Student: The target is the HIT domain-containing protein from Methanomicrobiales; the sequence may be one domain of it.
Target sequence: MLLANDLAYARFDLYPVSPGHLLLIPFRHVASFFEATEAEQAALLSLVHDARRLLDERYAPDGYNIGVNIGAAAGQSVMHLHVHVIPRYVGDMEDPKGGVRGVIPGRRGY
Starting design, an antibody Fv with each chain numbered sequentially as shown: VH: EVQLVESGGGLVQPGGSLRLSCAASGFTVSKSKMSWVRQAPGKGPEWVANIMNGRDITHYVDSVKGRFTISRDNAKNSLYLQMNSLRAEDTAVYYCAREPTPEDKGAYWGQGTLVTVSS VL: DIQMTQSPSSLSASVGDRVTVTCRASEFIFNLLNWYQQKPGKAPKVLIYAASKLQSGVPSRFSGSGSGTDFTLTISSLQPEDFATYYCQQLAIIPYTFGQGTKLEIK

Predicted structure:
């Protein structure tokens, strides 16, 4: 367990897309960010800040994408809430413009 | 055109201090991840320190931690390396470098400034 | 720390030859690797960033390939100005370590 607070913890993704790709996960089994309590949502956001501090120290990334997959239509494959914190590095892809819009690849650019 | 010009190198006795400067032009230092890299005579380069873009978060190679401080002055568009408690093994040419950005994908190094630590 | 191992340590070649230099990382570094050229008395010059992306102003005879732990720099037709020392550097995890270098000499 890499980082934790009262209601959530962090670990490295087993299939990372970039150096330092983290998952932030509530201790309680809940599938959706929208079903998490206000306290759990606050704990997850606090853990995002802790994750950034740790990742800045270990990896010095150039940027971050933060996101959640909610429901099978959005690609959720494990029905336990995972907040992804994905460090980004210049050169890690050809044209990163659009960021999280890339969840629909043909509509990422603008 | 991106340019990085180092200065402040020289001869110093062990235990002494020296401050290196790097004047940058053609890009904004505060928006860039900036680093110092050194190269001892006859050896390959060694990354020394960096400072993250937009924030004063810094990192150091273990051999210089507690002795060297990287910093920048956004108004002067400049990068600095304060070197204290210098040792003979710190003798090297010190290069200022800028990491690639989304706008300019080049990584750039200055010409270097020689630091010699000798009795 | 990630160890970067280059091979060969030195190499003799003739103008017009195809030259290959390799770099191996002790840990997975994705594509976060740069290649540098350094001539005596000069600063290192970036040739390749992100394993395969050619730096602006670098001739197209230089190319980079690989990902993960094994990386290659190729010069497709060696020119007189290409005799230099070449270094790789990983940029995945601090400290950003360099390989020990490959010296390319004229035959």
Structures and binding outcomes here are all computed, not measured, so read every effect on binding as a prediction from a model.
The starting design is the current lead. Does light-chain Phe30 to Tyr weaken the interaction between the binder and the target?

Tutor: Yes, it is predicted to weaken the interaction. Phe30 sits in CDR-L1, the light chain's first binding loop, and packs against a target loop: Pro16, Val17, Ser18 and Pro19. Tyr30 still packs on Val17, Ser18 and Pro19 but loses Pro16. Tyrosine is phenylalanine plus a polar hydroxyl, which probably suits this largely greasy patch less well. Phe30 stays in the lead.

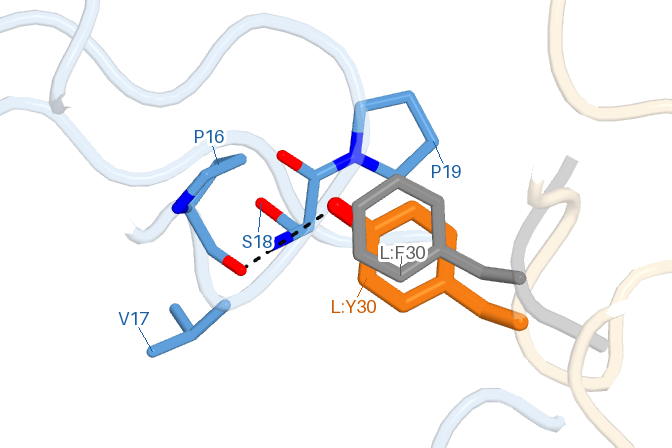
Light-chain Phe30 to Tyr beside target Pro16, Val17, Ser18 and Pro19, with the old side chain gray, the new one orange and the target residues blue. These views use one predicted model apiece and draw its polar contacts as dashes; a bond that most other predictions lack is treated as absent in the text.

Student: Take heavy-chain His59 to Lys together with heavy-chain Lys105 to Arg. Is this binder a worse binder than the current lead?

Tutor: Yes, it is predicted to bind much worse. His59, in CDR-H2, has a side chain that hydrogen-bonds to the backbone of the target's Asp56 and Glu57 and packs on Glu57 and Ala60, where a helix runs into a loop. Lys105, in CDR-H3, has no steady target contact. The model can't place this variant reliably, so there are no new contacts to read. Losing histidine's aromatic ring may hurt, but the two mutations aren't separated. Neither is kept.

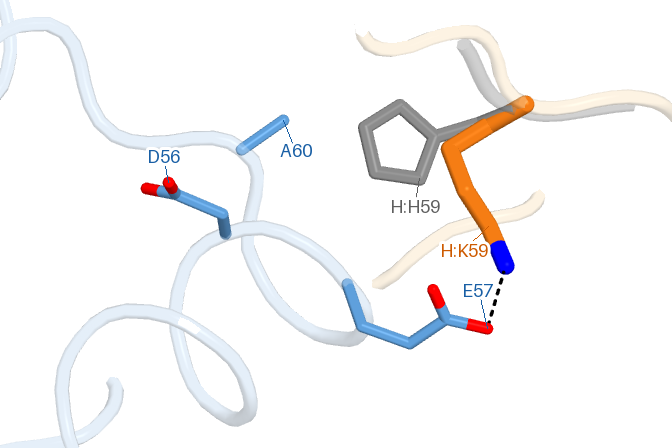
Heavy-chain His59 to Lys, with target Asp56, Glu57 and Ala60.

Student: How would heavy-chain Pro100 to Tyr change the interaction with the target?

Tutor: It would weaken it, according to the prediction. Pro100 is in CDR-H3 and packs on the target's Val90, in a loop. Tyr100 packs on Val90 as well, so the listed contact survives the swap and doesn't explain the loss. What the result does show is that a larger aromatic side chain brings no benefit here by itself. Pro100 stays.

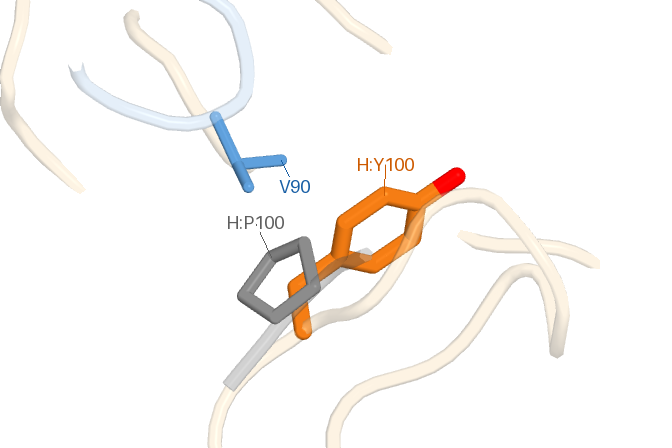
Heavy-chain Pro100 to Tyr, with target Val90.

Student: So if I introduce heavy-chain Lys33 to Trp and light-chain Tyr96 to Gln, does binding go down?

Tutor: Yes, the model expects a large drop. Lys33, in CDR-H1, does two jobs in the current lead: it forms a salt bridge with the target's Asp62 and hydrogen-bonds to the backbone of Ala60. Tyr96, in CDR-L3, hydrogen-bonds to the backbone of Tyr59. The variant has no trustworthy modelled placement, so its contacts stay unknown. Tryptophan carries no charge to pair with Asp62, a likely part of the problem, though the change at Tyr96 could contribute too. Both original residues remain.

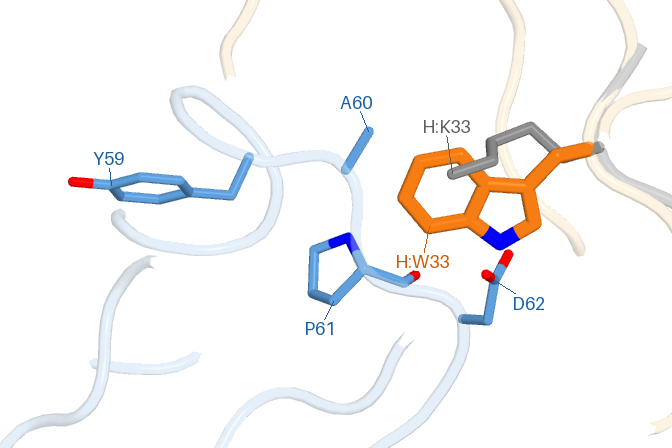
Heavy-chain Lys33 to Trp, laid onto the earlier design's pose, with target Tyr59, Ala60, Pro61 and Asp62.

Student: What happens to binding in the variant with light-chain Leu32 to Ile and light-chain Ala50 to Leu?

Tutor: It likely goes down. Leu32, in CDR-L1, packs on the target's Pro19 and Tyr89; Ile32 keeps only Pro19. In CDR-L2, Ala50 packs on Gly91, and so does Leu50. The damage spreads to neighbours that weren't mutated: light-chain Asn31 loses its hydrogen bond to the backbone of Gly91, and light-chain Lys53 loses its salt bridge with Glu94. Perhaps the bulkier Leu50 crowds this side of the interface, but the pair was modelled together, so neither mutation can be blamed alone. The lead is unchanged.

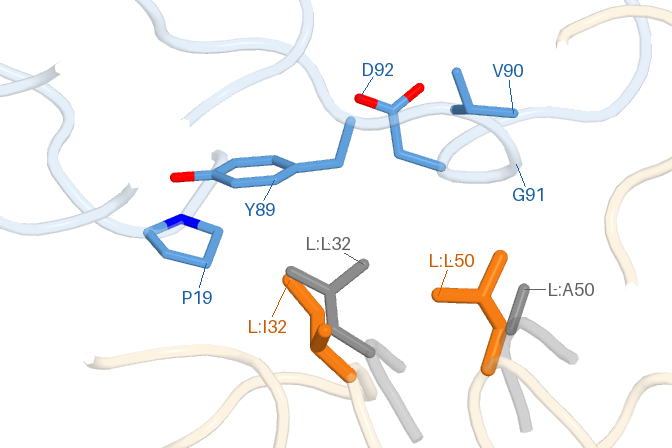
Light-chain Leu32 to Ile and Ala50 to Leu, with target Pro19, Tyr89, Val90, Gly91 and Asp92.

Student: Does combining heavy-chain Lys33 to Arg with light-chain Ile93 to Asn weaken the interaction between the binder and the target?

Tutor: Yes, and the predicted loss is large. Lys33 is the residue paired with Asp62 and the Ala60 backbone. Ile93, in CDR-L3, packs on the target's Tyr59. Again the model offers no dependable placement. Arginine keeps the positive charge, so a missing charge at position 33 can't be the explanation this time. The mutation at 93 swaps a greasy side chain for a polar one beside Tyr59, but the contacts can't tell us which change matters. Lys33 and Ile93 stay.

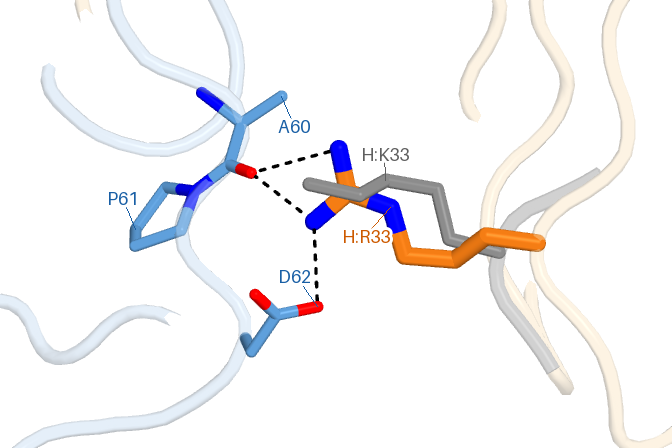
Heavy-chain Lys33 to Arg, with target Ala60, Pro61 and Asp62.

Student: Is this binder a worse binder after heavy-chain Met52 to Glu than the current lead is?

Tutor: Yes, it is predicted to bind worse. Met52 lies in CDR-H2 and packs on the target's Asp56 and Ala60. Glu52 makes only marginal contact with Ala60 and Pro61, and heavy-chain His59 loses its hydrogen bond to the backbone of Glu57. The likely reason is charge: glutamate brings a negative group to a spot next to Asp56, which is also negative. Met52 is retained.

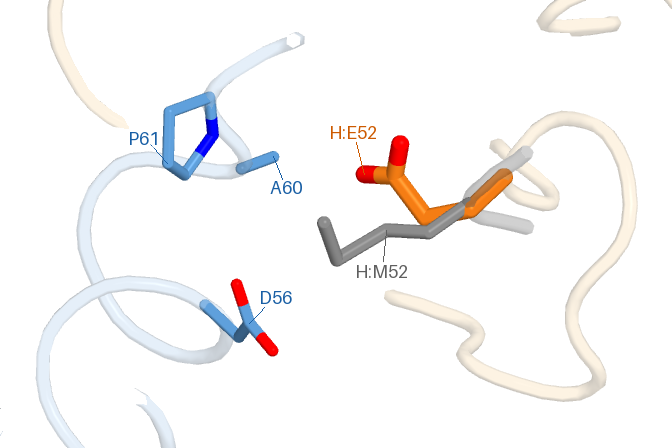
Heavy-chain Met52 to Glu, with target Asp56, Ala60 and Pro61.

Student: How would light-chain Ile93 to Leu plus light-chain Tyr96 to Trp change the interaction with the target?

Tutor: It would strengthen it, the model predicts. Both positions are in CDR-L3. Ile93 packs on Tyr59 alone, while Leu93 packs on Arg58 and Tyr59. Tyr96 gives up its hydrogen bond to the Tyr59 backbone, and Trp96 packs on Ala60 instead. A plausible reading is that added greasy contact outweighs the lost hydrogen bond, though the pair's gain can't be divided between them. Leu93 and Trp96 are both carried forward in the new current lead.

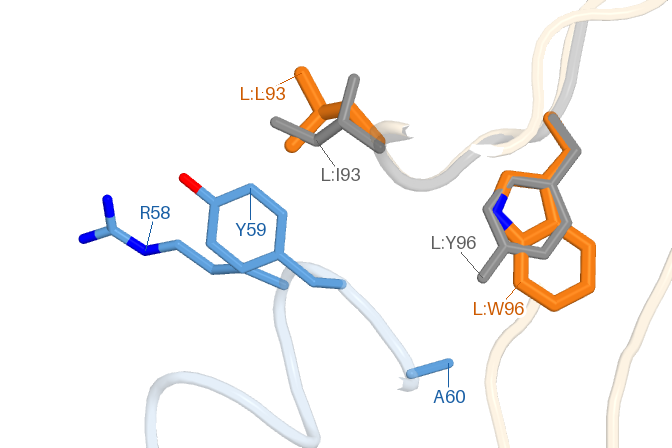
Light-chain Ile93 to Leu and Tyr96 to Trp, with target Arg58, Tyr59 and Ala60.

Student: So if I introduce light-chain Ile94 to Pro, does binding go down?

Tutor: Yes, it is predicted to drop. Ile94 is next to Leu93 in CDR-L3, and its own backbone hydrogen-bonds with the backbone of the target's Arg58. Pro94 packs on Arg58 but loses that backbone bond, and Leu93 no longer packs on Arg58. Proline's ring ties up its backbone, which probably explains the lost hydrogen bond. Ile94 stays.

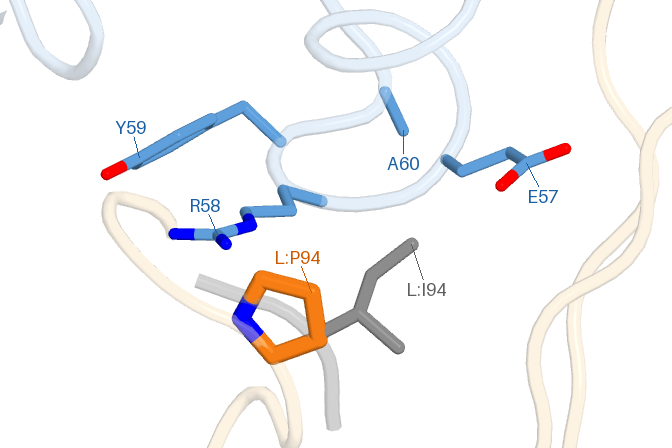
Light-chain Ile94 to Pro, with target Glu57, Arg58, Tyr59 and Ala60.

Student: What happens to binding in the variant with heavy-chain Arg55 to Trp and light-chain Ala50 to His?

Tutor: It likely goes down, by a large margin. Arg55, in CDR-H2, forms a salt bridge with the target's Asp56, despite lying close to the like-charged Arg52. Trp55 only grazes Arg52. Meanwhile His50 looks busier than Ala50: it packs on Val90 and Gly91 and hydrogen-bonds to the Val90 backbone. Light-chain Ile94 also gains packing on Ala60, but heavy-chain Met52 loses Asp56 and heavy-chain Pro100 loses Val90. Removing the charge that paired with Asp56 may be costly, though the two mutations are not isolated. Neither is adopted.

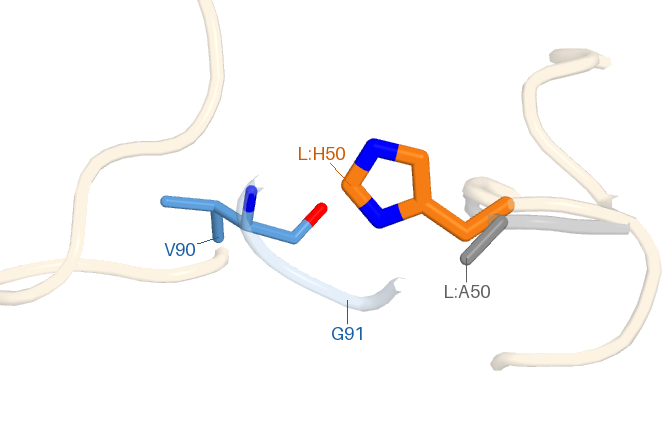
Light-chain Ala50 to His, with target Val90 and Gly91.

Student: Back to position 30. Does light-chain Phe30 to Leu weaken the interaction between the binder and the target?

Tutor: No, the interaction is predicted to tighten. Leu30 packs on Ser18 and Pro19 only, fewer residues than Phe30 covers. However, light-chain Phe28, in the same loop, now packs on Pro16, Ser18 and Pro19. Elsewhere, heavy-chain Pro100 loses its packing on Val90, and Trp96 loses Ala60. Leucine is smaller but still greasy, so it may leave room for Phe28 while avoiding the polar group that tyrosine brought. Leu30 joins the current lead.

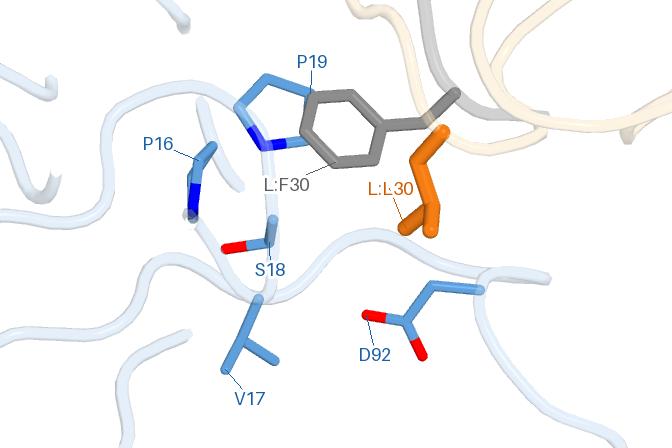
Light-chain Phe30 to Leu, with target Pro16, Val17, Ser18, Pro19 and Asp92.

Student: Now heavy-chain Gly54 to Arg with heavy-chain Ala107 to Gly. Is this binder a worse binder than the current lead?

Tutor: No, it is predicted to bind about the same. Gly54, in CDR-H2, has no steady target contact, whereas Arg54 forms a salt bridge with Asp56 and hydrogen-bonds to the Pro61 backbone. Position 107, in CDR-H3, has no steady contact before or after. Heavy-chain His59 and light-chain Ile94 gain packing on Ala60. Lys33 gains packing on Asp62 but loses its hydrogen bond to the Ala60 backbone, which may offset part of the gain. The lead keeps Gly54 and Ala107.

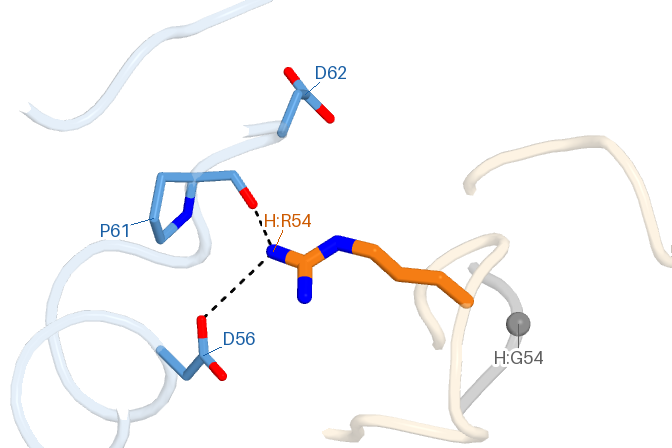
Heavy-chain Gly54 to Arg, with target Asp56, Pro61 and Asp62.

Student: How would heavy-chain Arg55 to Asp and heavy-chain Pro100 to Tyr, together, change the interaction with the target?

Tutor: It likely wouldn't change it. Arg55 pairs with Asp56; Asp55 reverses the charge and pairs with Arg52 instead. That swap of partners may be why the reversal is tolerated. Pro100 has only a marginal touch on Val90 in this lead, while Tyr100 packs on Val90 and Gly91. His59 and Ile94 gain packing on Ala60, and Lys33 again loses its hydrogen bond there. Since the mutations came together, one could be masking the other. Neither is carried forward.

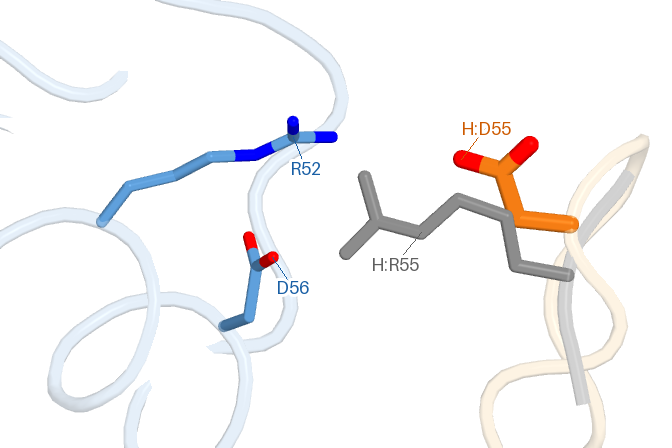
Heavy-chain Arg55 to Asp, with target Arg52 and Asp56.

Student: So if I introduce light-chain Asn31 to Thr and light-chain Ile94 to Lys, does binding go down?

Tutor: Yes, the predicted drop is large. Asn31, in CDR-L1, hydrogen-bonds to the Gly91 backbone; Thr31 barely reaches Gly91 and Asp92. Lys94 keeps the backbone hydrogen bond with Arg58 but loses the side-chain packing on it. Lysine also puts a positive charge near positive Arg58, a likely penalty, but the loss at position 31 could matter as much. Asn31 and Ile94 stay.

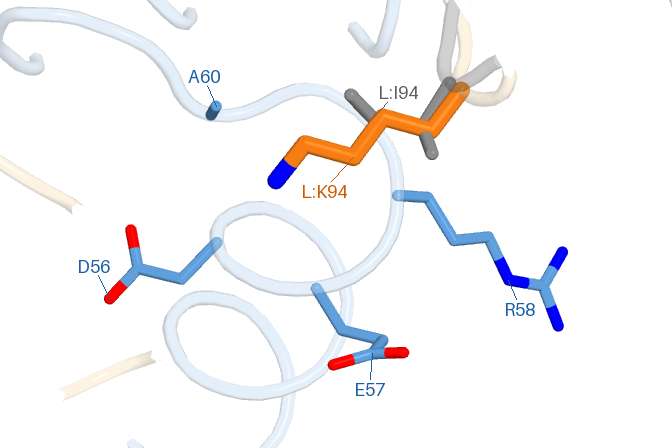
Light-chain Ile94 to Lys, with target Asp56, Glu57, Arg58 and Ala60.

Student: What happens to binding in the variant with light-chain Ala50 to Ile and light-chain Ile94 to Leu?

Tutor: It likely stays put. Ile50 packs on Gly91 just as Ala50 does. Leu94 keeps both the backbone hydrogen bond with Arg58 and the packing on it. Heavy-chain Lys105 also picks up packing on Val90. Swapping one greasy side chain for another of similar size at 94 probably changes little. With no predicted gain, the lead stands.

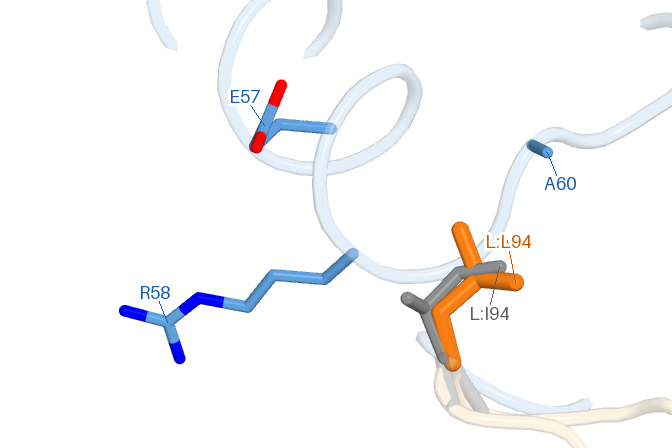
Light-chain Ile94 to Leu, with target Glu57, Arg58 and Ala60.

Student: Does putting in heavy-chain Ile57 to Lys and light-chain Leu93 to Glu weaken the interaction between the binder and the target?

Tutor: No, the interaction is predicted to be essentially unaffected. Ile57, in CDR-H2, packs on Asp56; Lys57 does too and adds a salt bridge with Glu57. Glu93 keeps Leu93's packing on Arg58 and Tyr59 and adds a salt bridge with Arg58. His59 and Ile94 gain packing on Ala60. Against that, Lys33 loses its hydrogen bond to the Ala60 backbone and His59 loses the one to Glu57. Those losses may cancel the new charge pairs. Ile57 and Leu93 remain.

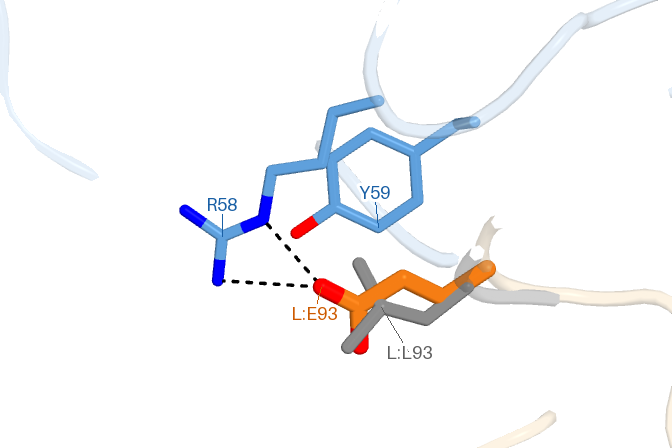
Light-chain Leu93 to Glu, with target Arg58 and Tyr59.

Student: Heavy-chain Gly54 to Arg again, this time with heavy-chain Glu99 to Ser. Is this binder a worse binder than the current lead?

Tutor: No, it is predicted to bind better. The contacts don't explain why. Here Arg54 lies near the like-charged Arg52, without the salt bridge modelled for it earlier, and Arg55 loses its salt bridge with Asp56. His59 gains packing on Ala60. Position 99, in CDR-H3, has no steady target contact as either residue. Arg54 came out level when paired with Gly107, so Ser99 may matter, but no variant tests it alone. Arg54 and Ser99 both enter the current lead.

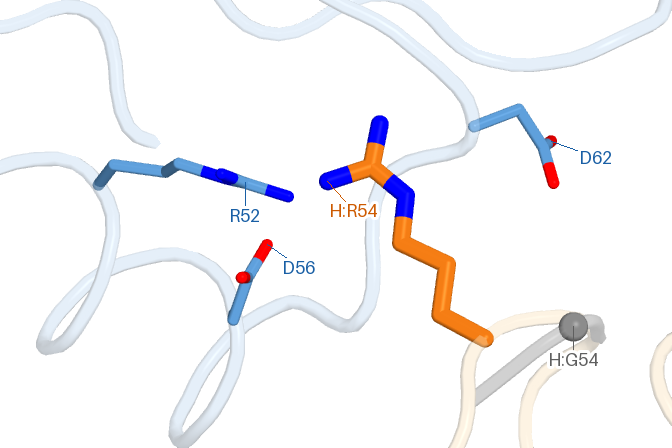
Heavy-chain Gly54 to Arg, with target Arg52, Asp56 and Asp62.

Student: How would light-chain Phe28 to Ile with light-chain Ile29 to Leu change the interaction with the target?

Tutor: It would weaken it greatly, by the model's reckoning. Both residues are in CDR-L1. Phe28 packs on Pro16, Ser18 and Pro19, but Ile28 only brushes Pro19. Position 29 touches Pro19 faintly before and after. Ile94 gains packing on Ala60, which evidently doesn't compensate. Isoleucine is smaller and lacks the aromatic ring, so it probably can't cover the proline-rich loop as Phe28 does. The mutations aren't separated, and neither is kept.

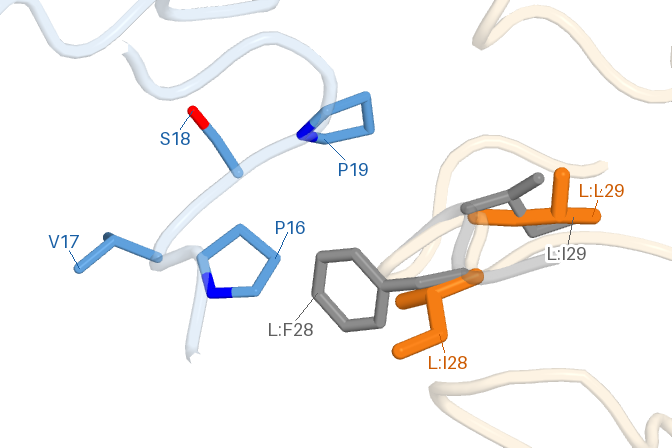
Light-chain Phe28 to Ile and Ile29 to Leu, with target Pro16, Val17, Ser18 and Pro19.

Student: Which design is the overall best, then?

Tutor: The lead from the variant before this one. It differs from the start by heavy-chain Gly54 to Arg and Glu99 to Ser, and light-chain Phe30 to Leu, Ile93 to Leu and Tyr96 to Trp. It is predicted to bind far better than the starting design.
Final design: VH: EVQLVESGGGLVQPGGSLRLSCAASGFTVSKSKMSWVRQAPGKGPEWVANIMNRRDITHYVDSVKGRFTISRDNAKNSLYLQMNSLRAEDTAVYYCARSPTPEDKGAYWGQGTLVTVSS VL: DIQMTQSPSSLSASVGDRVTVTCRASEFILNLLNWYQQKPGKAPKVLIYAASKLQSGVPSRFSGSGSGTDFTLTISSLQPEDFATYYCQQLALIPWTFGQGTKLEIK

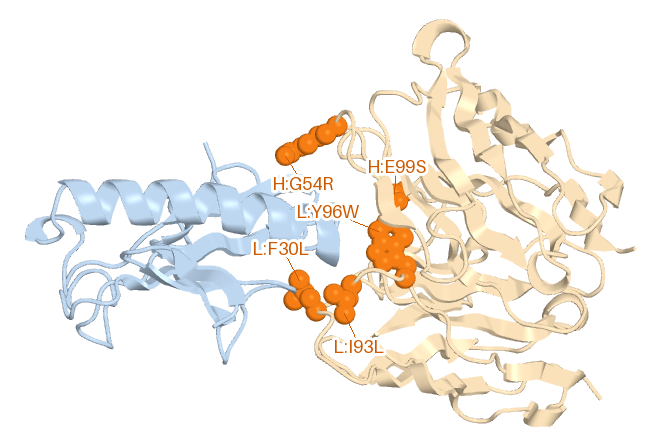
The whole final complex, with the target pale blue, the binder pale orange and the side chains that differ from the start shown as orange spheres.

Student: What does this target want from a binder?

Tutor: The predictions favor greasy side chains against the Pro16 to Pro19 loop: an aromatic at light-chain 28 and leucine at 30, where tyrosine does worse. Around Arg58 and Tyr59, they favor leucine at light-chain 93, and a greasy residue at 94 with its backbone free to hydrogen-bond; avoid proline there, and probably lysine.

On the heavy chain, keep Lys33 for Asp62 and the Ala60 backbone, and His59 for the backbone of Asp56 and Glu57. Every replacement modelled at either position does much worse, though always alongside another mutation. Keep Met52 uncharged near Asp56. Position 55 seems to tolerate either charge, while tryptophan appears in a much weaker pair. Near Gly91, light-chain Asn31 looks worth keeping, and small Ala50 is a safe choice, since nothing larger brings a predicted gain. The benefits of Trp96, Arg54 and Ser99 remain tied to the mutations they arrived with.